A helical surface crowded with lysines and arginines poses a mixed chemical problem. Each of these side chains ends in a positive charge but is carried on a stalk of hydrocarbon, and here they stand among glutamates, small polar residues and a few nonpolar ones. The surface belongs to a pyrin domain-containing protein from Pomacentridae, and the binder is a nanobody of 113 residues. None of these nanobodies has been made or assayed, and all structures and binding outcomes are computed.

Target sequence: MTTPKEILLRTLEELGKEEFDKFKWYLNQEGVLEDFKSIPKSRLEDANRVNTVDQMVQINGTTNAIKVTEKVLMKMNKIELVRKISRTIKECTGK

Starting nanobody: QVQLVESGGGLVQPGRSLRLSCAASGYTISDSPVAWYRQAPGKQRELVASIFTLGHTVYADSVKGRFTISRDNGKNTVYLQMNSLKPEDTAVYYCNVITYDYWGQGTQVTVSS

In silico complex, binder last:
């Protein structure tokens, strides 16, 4: 059974280096995350994709890590990844 | 067949408000993230706001604090409340069901003195 962390990891693996750096930049931006906790730059600047997923879940929790990921990808105009997450989450939750 | 029908556009003075509606038929609107896009003459279509299945939202920086996206599942409709309208908000506004890339026909919003 695919876990939420695995879904998030596969999503971040679709990003190239420059896109992944931008994704991490957004995770630090309080204005973008609003109701979600931002992640301090020190936790992100040397983080790989696995570490970044762990940070998102540790700081915001699993459900909120999914919401944050969707939000940031939308801000980045990564619509195909938003579609992929939406379908994958629906299949895993039975909805 | 799936249809998305935008409504609520019009001509308004700066500082006024409009509420756009995106009514869906043939599709349950809560089953996908839904976005509002806009396109001004001579410009590329840009994201305005989206609402996801889990209820969280995203806004373009230019509209944050002024626009609010919401969903009424009972009416199968997504709304865009647009407050403090500015001339630069003038555009055709489109509703998009993201998962399956369904689009409405658009509704014109014109903000002019």
């Amino acid at each position: 059974m695919t876990t939420p962390k695995e879904i998030l990891l596969r999503t971040l693996e679709e990003l190239g280096k420059e896109e992944f750096d931008k994704f991490k930049w957004y995770l630090n931006q309080e204005g973008v995350l609003e109701d979600f906790k931002s992640i301090p730059k020190s936790r992100l600047e040397d983080a790989n994709r696995v570490n970044t997923v762990d940070q998102m879940v540790q700081i915001n929790g699993t459900t909120n890590a999914i919401k944050v990921t969707e939000k940031v990808l939308m801000k980045m105009n990564k619509i195909e990844l938003v579609r992929k997450i939406s379908r994958t989450i629906k299949e895993c939750t039975g909805k | 067949q799936v249809q998305l029908v935008e409504s609520g556009g019009g001509l308004v003075q700066p500082g006024r408000s409009l509420r756009l509606s995106c009514a869906a038929s043939g599709y349950t609107i809560s089953d996908s993230p839904v976005a509002w896009y806009r396109q001004a003459p001579g410009k590329q279509r840009e994201l305005v706001a989206s609402i996801f299945t889990l209820g969280h939202t995203v806004y373009a920086d230019s509209v944050k604090g002024r626009f609010t996206i919401s969903r009424d599942n009972g009416k199968n409709t997504v709304y865009l409340q647009m407050n403090s309208l500015k001339p630069e908000d003038t555009a055709v506004y489109y509703c998009n069901v993201i998962t399956y890339d369904y689009w409405g026909q658009g509704t014109q919003v014109t903000v002019s003195s």

Numbering is sequential along each chain and follows no antibody scheme. In the starting model, the binder's CDR2 lies along target residues Lys67 to Lys75, while CDR1 and CDR3 meet the stretch from Arg83 to Arg87. Framework residues Leu47, Asp61 and Lys64 reach target Met74, Lys75 and Glu34, respectively. Every substitution is in the binder, and each design is built on, and compared with, the best design so far.

Design 1, with p.Thr53Ile in CDR2 and p.Asp101Asn in CDR3, shows a predicted gain in affinity. Thr53 has no stable contact, whereas the nonpolar isoleucine rests against target Ser86. Asn101 trades a salt bridge with target Arg83 for a hydrogen bond. Elsewhere, binder Asp31 gains contact with target Lys90, while Thr57 loses a backbone bond to Lys71 and Thr99 its packing against Arg87. Added packing may explain the gain, although the substitutions cannot be separated. Both are carried forward.

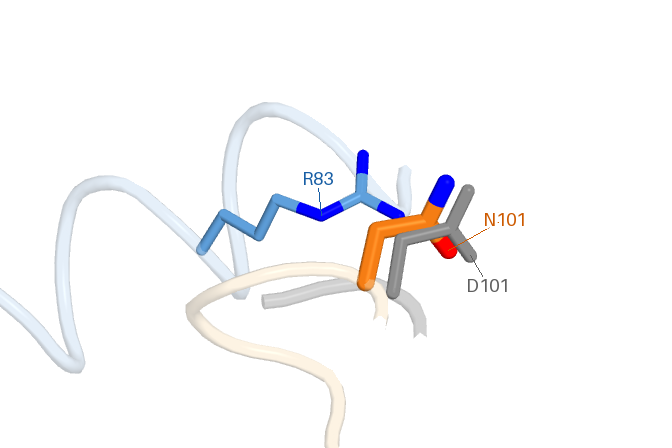
The p.Asp101Asn substitution beside target Arg83, with the old side chain in gray, the new one in orange and target residues in blue. Each close-up shows one of several predicted models, with close polar atoms joined by dashes; some don't hold up in repeat predictions, and the text doesn't count them.

Design 2 adds p.Pro33Thr in CDR1 and p.Thr99Asn in CDR3, and is likely a tighter binder by prediction. Proline, which lacks a backbone NH, only leans on target Ser86; threonine hydrogen-bonds to it through both backbone and side chain. Asn99 keeps its predecessor's bonds to target Ser86 and Arg87 and packs against both. Binder Ile53 now reaches Ile89 and Lys90, and Phe52 reaches Lys71, although Asn101 loses its bond to Arg83. The pair plausibly improves the fit around Ser86, and both are kept.

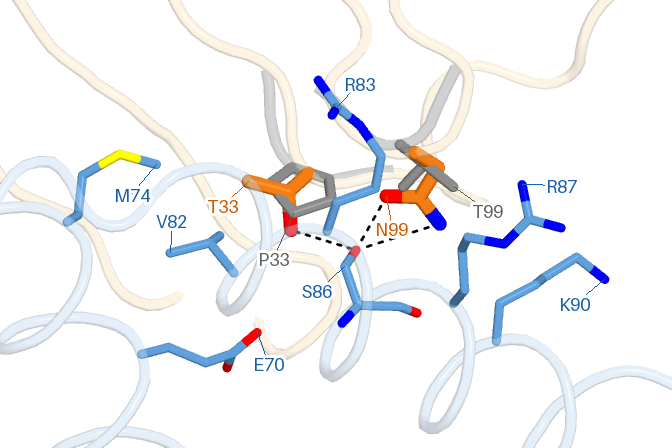
The p.Pro33Thr and p.Thr99Asn substitutions among target residues including Arg83, Ser86 and Arg87.

Introduced in design 3, p.Thr33Asn is a large setback for predicted binding. Asparagine still bonds to target Ser86, but the backbone bond disappears, and binder Ile53 parts from Ser86 and Ile89. A few new contacts elsewhere do not compensate. The position seems to require threonine's compact shape as well as its polarity.

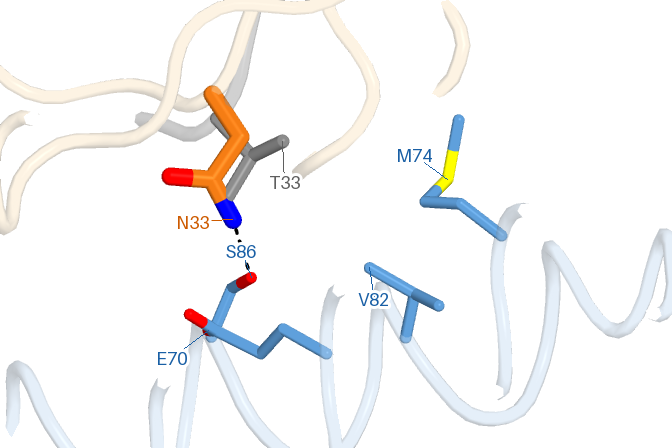
The p.Thr33Asn substitution with target Glu70, Met74, Val82 and Ser86.

In design 4, p.Thr33His with p.Asn101Trp seems to strongly disfavor complex formation in the model. No reliable binding arrangement emerges, so new contacts cannot be assigned. Histidine replaces the threonine bonded to target Ser86, and tryptophan replaces an asparagine that only grazes Arg83. Crowding by either ring is possible.

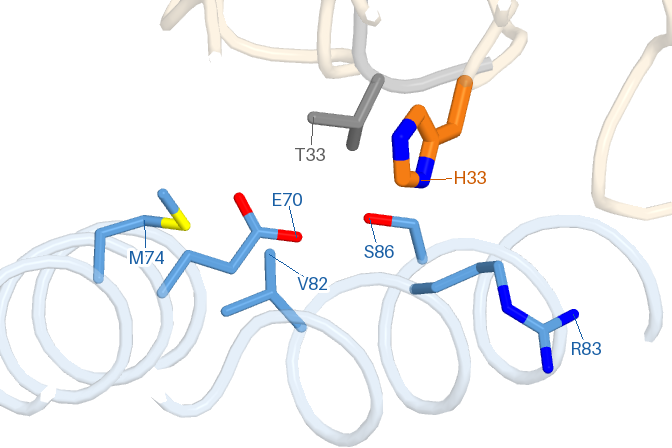
The p.Thr33His substitution with target Met74, Val82, Arg83 and Ser86.

For design 5, p.Thr33Asn with p.Phe52Arg, the model expects binding to fall steeply, and it cannot place the binder with confidence. Phe52, in CDR2, ordinarily lies against target Glu70, Lys71 and Met74, where arginine would bring a positive charge near lysine. Since p.Thr33Asn is damaging alone, this design cannot establish the arginine's effect.

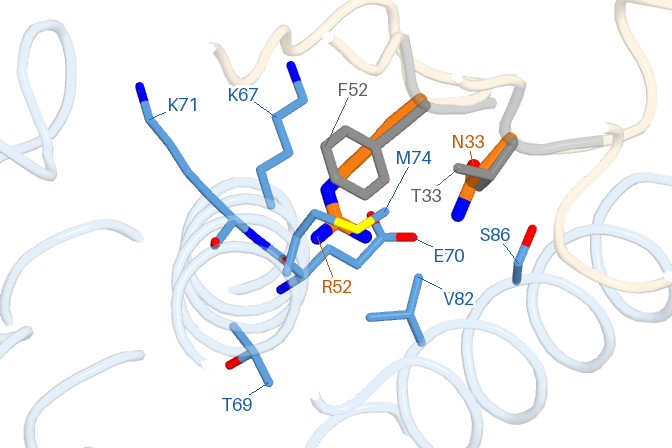
The p.Phe52Arg and p.Thr33Asn variant laid onto the earlier design's pose, with target Glu70, Lys71, Met74 and Ser86.

Design 6, bearing p.Ser32Ile in CDR1, is predicted to hold the target less well than the best design so far. Serine just brushes target Ser86, and isoleucine finds no lasting partner. Binder Thr33 loses its backbone bond to Ser86, and Asn99 loses hold of that serine, despite small gains at target Val82 and Arg83. The bulkier residue may act indirectly, by shifting the loop.

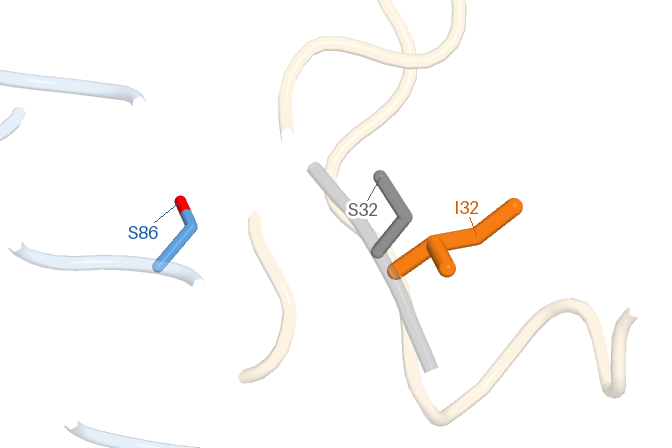
The p.Ser32Ile substitution near target Ser86.

Design 7, with p.Leu54Ala in CDR2, gives a computed loss in affinity. Leucine spans target Lys67 and Ile89, whereas alanine scarcely reaches Lys67. CDR2 picks up contacts at Lys71 and Met74, but binder Thr33 loses its bonds to Ser86 and Asp31 its packing against Lys90. Leucine's nonpolar reach may therefore help seat CDR1 as well.

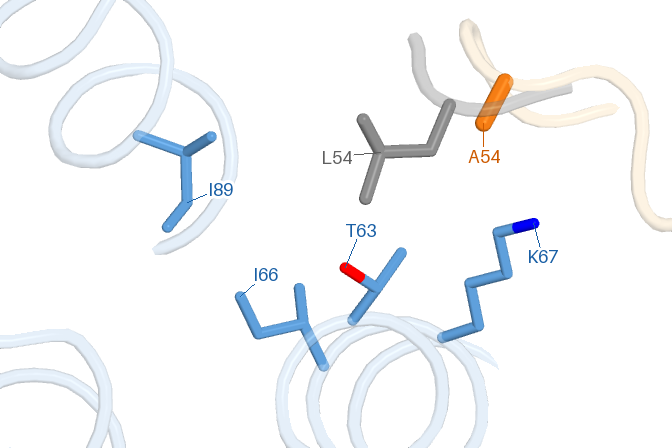
The p.Leu54Ala substitution with target Thr63, Ile66, Lys67 and Ile89.

Design 8 combines p.Asp31Glu in CDR1 with p.Leu54Tyr and is predicted to be a much looser binder. Glu31 preserves the salt bridge to target Lys90, and Tyr54 still lies against Lys67 and Ile89. Binder Ile53 loses contact with Lys90, and Tyr59 its backbone bond to Lys75. These modest changes do not account for so large a decline.

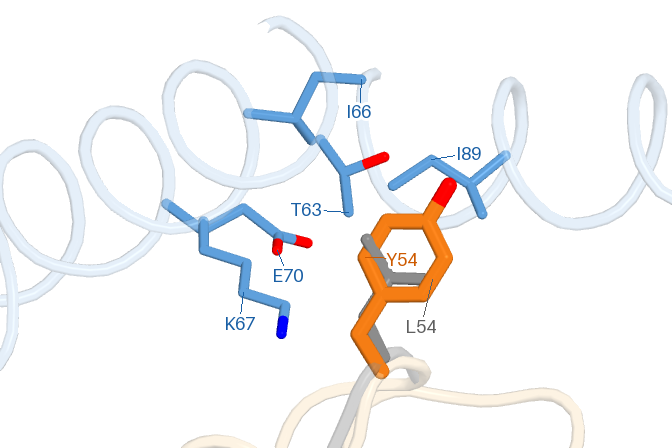
The p.Leu54Tyr substitution with target Ile66, Lys67, Glu70 and Ile89.

Introduced together in design 9, p.Phe52Arg and p.Tyr100Asp are a severe setback for modelled binding, and no dependable complex is found. Charged residues replace two aromatic rings, one against target Glu70, Lys71 and Met74 and the other, in CDR3, against Arg87. Nearby opposite charges may be poor compensation for lost packing, but neither substitution is isolated.

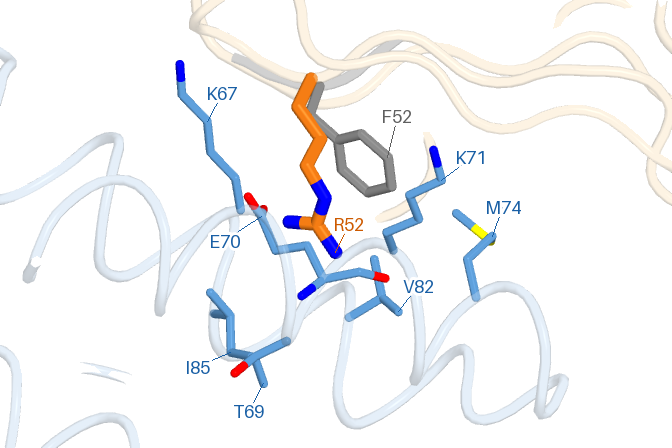
The p.Phe52Arg substitution, with the variant laid onto the earlier design's pose beside target Glu70, Lys71 and Met74.

In design 10, p.Val58Leu with p.Asn99Glu seems to leave predicted complex formation about unchanged. Leu58, in CDR2, keeps target Met74 and Lys75 but lets go of Lys71. Glu99 gives up the side-chain bond to Ser86 and extends to Lys90, without forming a salt bridge. Binder Thr33 and Tyr59 lose backbone bonds, while Asp31 gains one. Gains and losses may cancel, and neither substitution is retained.

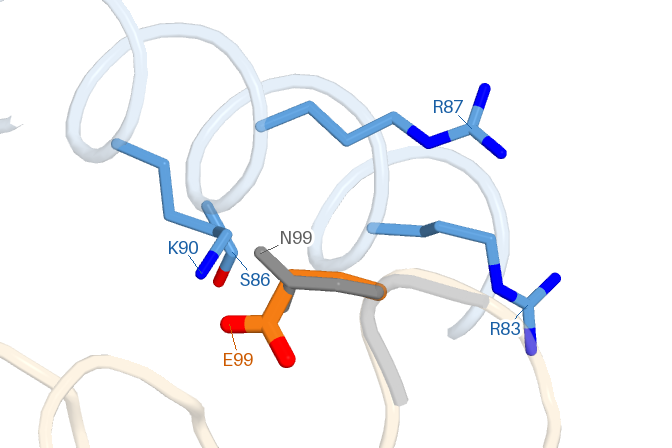
The p.Asn99Glu substitution with target Arg83, Ser86, Arg87 and Lys90.

For design 11, p.Asp31Glu with p.His56Met, the model expects a sharp fall in binding and offers no trustworthy pose. His56, in CDR2, hydrogen-bonds to target Glu70 and the backbone of Lys67, a role methionine is poorly equipped to fill. However, p.Asp31Glu also appears in design 8, so the longer acid may contribute.

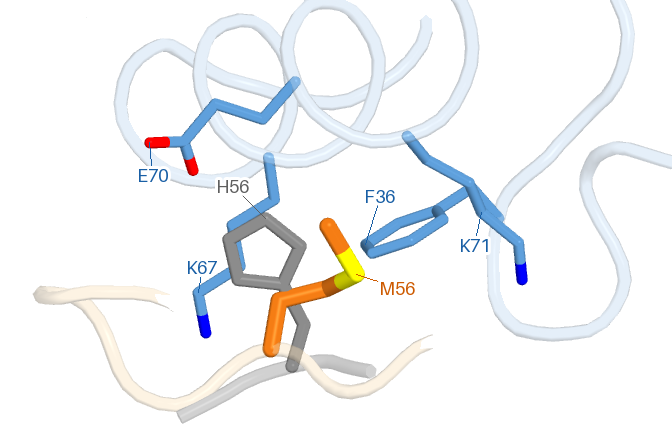
The p.His56Met substitution with target Lys67, Glu70 and Lys71.

Design 12, bearing p.Asn99Gln, is expected to adhere far less well than the best design so far. Glutamine keeps the packing and the backbone bond to target Arg87 but loses the hydrogen bond to Ser86. Binder Thr33 loses its backbone bond, Ile53 leaves Ile89, and Asp31 no longer packs against Lys90. Length alone is an incomplete explanation, since the similarly sized glutamate is tolerated in design 10, perhaps helped by its charge or by Leu58.

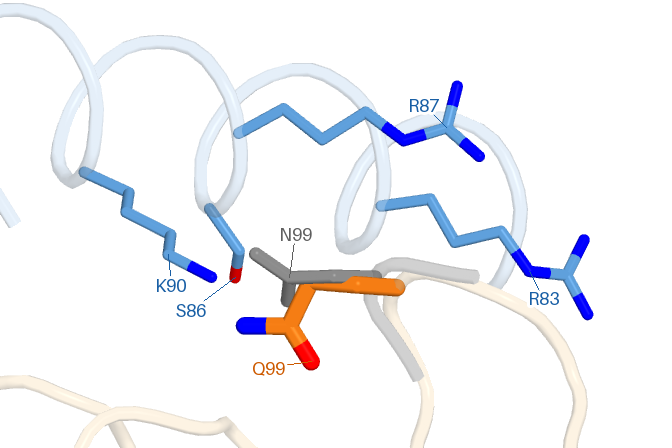
The p.Asn99Gln substitution with target Arg83, Ser86, Arg87 and Lys90.

Design 13, with p.Val58Tyr, shows a computed gain in affinity. Valine touches target Lys71, Met74 and Lys75; tyrosine keeps the latter two, and its broad ring plausibly covers the methionine and the lysine stalk better. Binder His56 and Thr57 engage Lys71, Asn101 bonds to Arg83 again, and binder Lys64 no longer sits close to the like-charged Lys75. Tyr59 loses its backbone bond to Lys75. This becomes the best design so far.

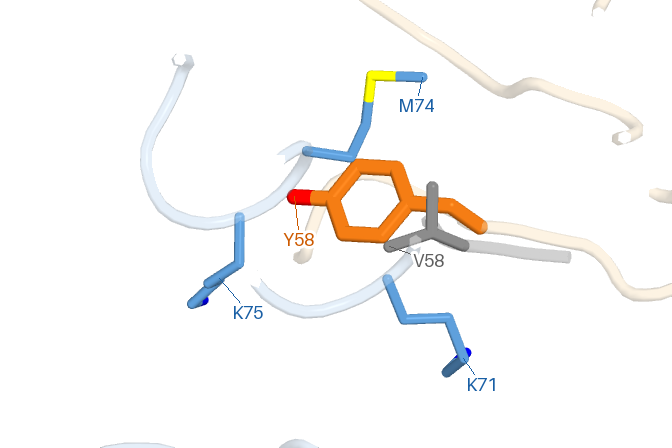
The p.Val58Tyr substitution with target Lys71, Met74 and Lys75.

Design 14 carries p.Ser50Gly in CDR2 and p.Asn101Tyr, and the prediction is for looser binding. Position 50 only grazes target Met74 with either residue. Tyr101 keeps Arg83 and adds a bond to target Glu80, but binder Tyr100 comes away from Arg87. That loss, or the flexibility of glycine, may outweigh the added contact.

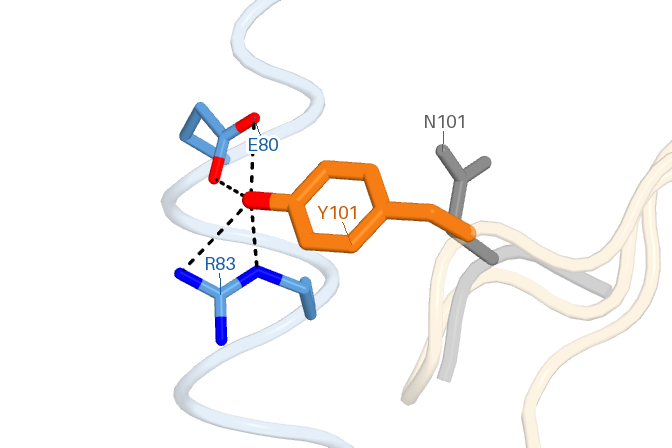
The p.Asn101Tyr substitution with target Glu80 and Arg83.

Introduced alone in design 15, p.Phe52Val is a major setback for predicted binding, leaving no credible docked arrangement. Valine is nonpolar but probably too short to cover target Glu70, Lys71 and Met74 as the ring does. Together with the arginine variants, this suggests that the site needs both bulk and nonpolar character.

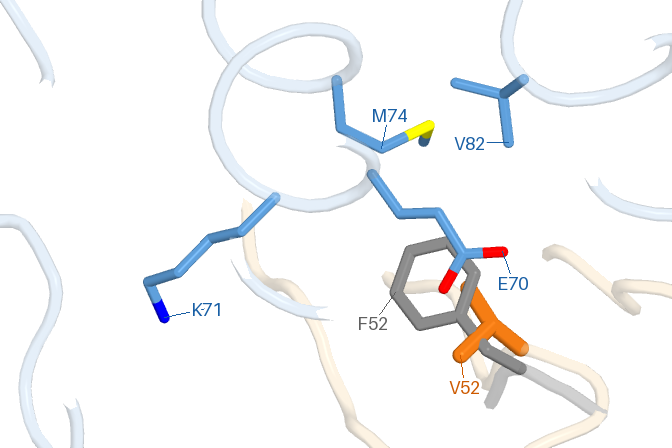
The p.Phe52Val substitution with target Glu70, Lys71, Met74 and Val82.

In design 16, p.Thr33Leu with p.Thr57Ile seems to weigh heavily against complex formation in the model. Leu33 contacts target Met74 and Ser86 but makes none of threonine's hydrogen bonds. Ile57, in CDR2, loses the backbone bond to Lys71. Binder Ile53 parts from Ile89, and Asn99 no longer packs against Ser86 or Arg87. Nonpolar contact appears a poor replacement for these bonds, although each substitution's share is unknown.

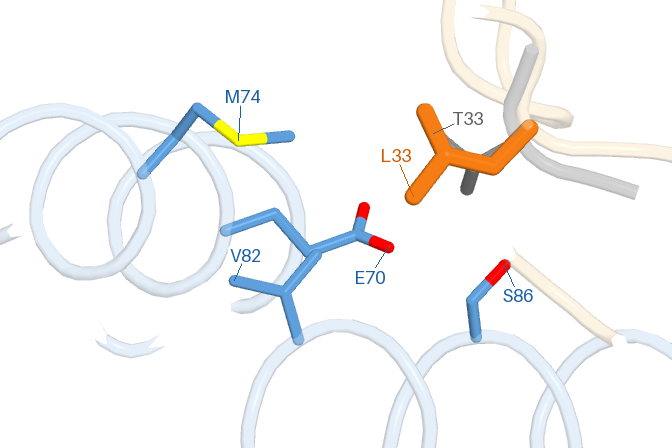
The p.Thr33Leu substitution with target Glu70, Met74, Val82 and Ser86.

For design 17, p.Ile53Leu with p.Leu54Ile, the model expects binding to fall. Leu53 keeps target Lys90, and Ile54 keeps Lys67 and gains Ile66, but both leave Ile89. Binder Thr57 also loses its bond to Lys71. Because the exchange preserves size and hydrophobicity, the position of the side-chain branch probably matters.

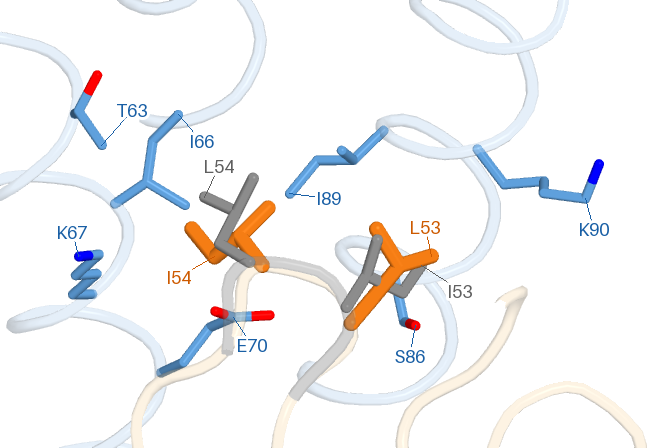
The p.Ile53Leu and p.Leu54Ile substitutions with target Ile66, Lys67, Ile89 and Lys90.

The best overall is design 13, which carries p.Pro33Thr, p.Thr53Ile, p.Val58Tyr, p.Thr99Asn and p.Asp101Asn. It is predicted to bind far better than the starting nanobody, through a confidently modelled interface.

Final nanobody: QVQLVESGGGLVQPGRSLRLSCAASGYTISDSTVAWYRQAPGKQRELVASIFILGHTYYADSVKGRFTISRDNGKNTVYLQMNSLKPEDTAVYYCNVINYNYWGQGTQVTVSS

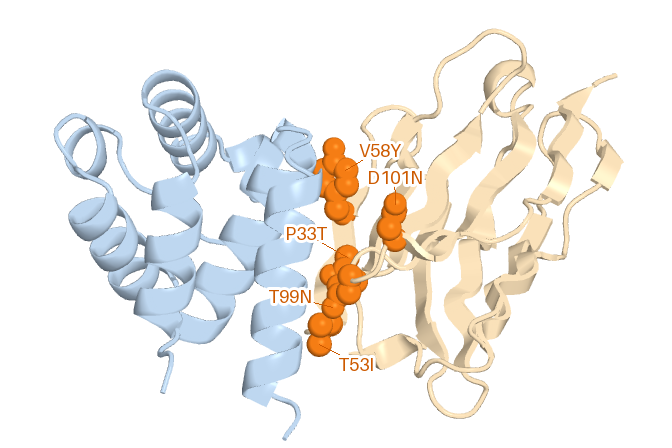
The whole final complex, with the target in pale blue, the binder in pale orange and the side chains that differ from the start as orange spheres.

For this target, the predictions favor compact hydrogen-bonding residues around Ser86, supplied by binder Thr33 and Asn99, with a small serine kept at position 32. They favor nonpolar coverage nearby: Phe52 against target Glu70, Lys71 and Met74, Tyr58 against Met74 and Lys75, and Ile53 and Leu54 against Ile89 and the stalks of Lys90 and Lys67. The favored model also keeps binder His56 bonded to Glu70, Tyr100 against Arg87 and Asn101 bonded to Arg83, although their individual worth is not isolated. Binder Asp31, Asp61 and Lys64 form salt bridges with target Lys90, Lys75 and Glu34, respectively.

The predictions disfavor larger residues at binder positions 32 and 33, shorter ones at 52 and 54, and glutamine at 99. Less certainly, since they appear only in pairs, they disfavor arginine at 52, glutamate at 31 and exchanging the isomers at 53 and 54. Despite the site's positive charge, no design that adds an acid improves predicted binding; the gains accompany neutral side chains that appear to fit the surface.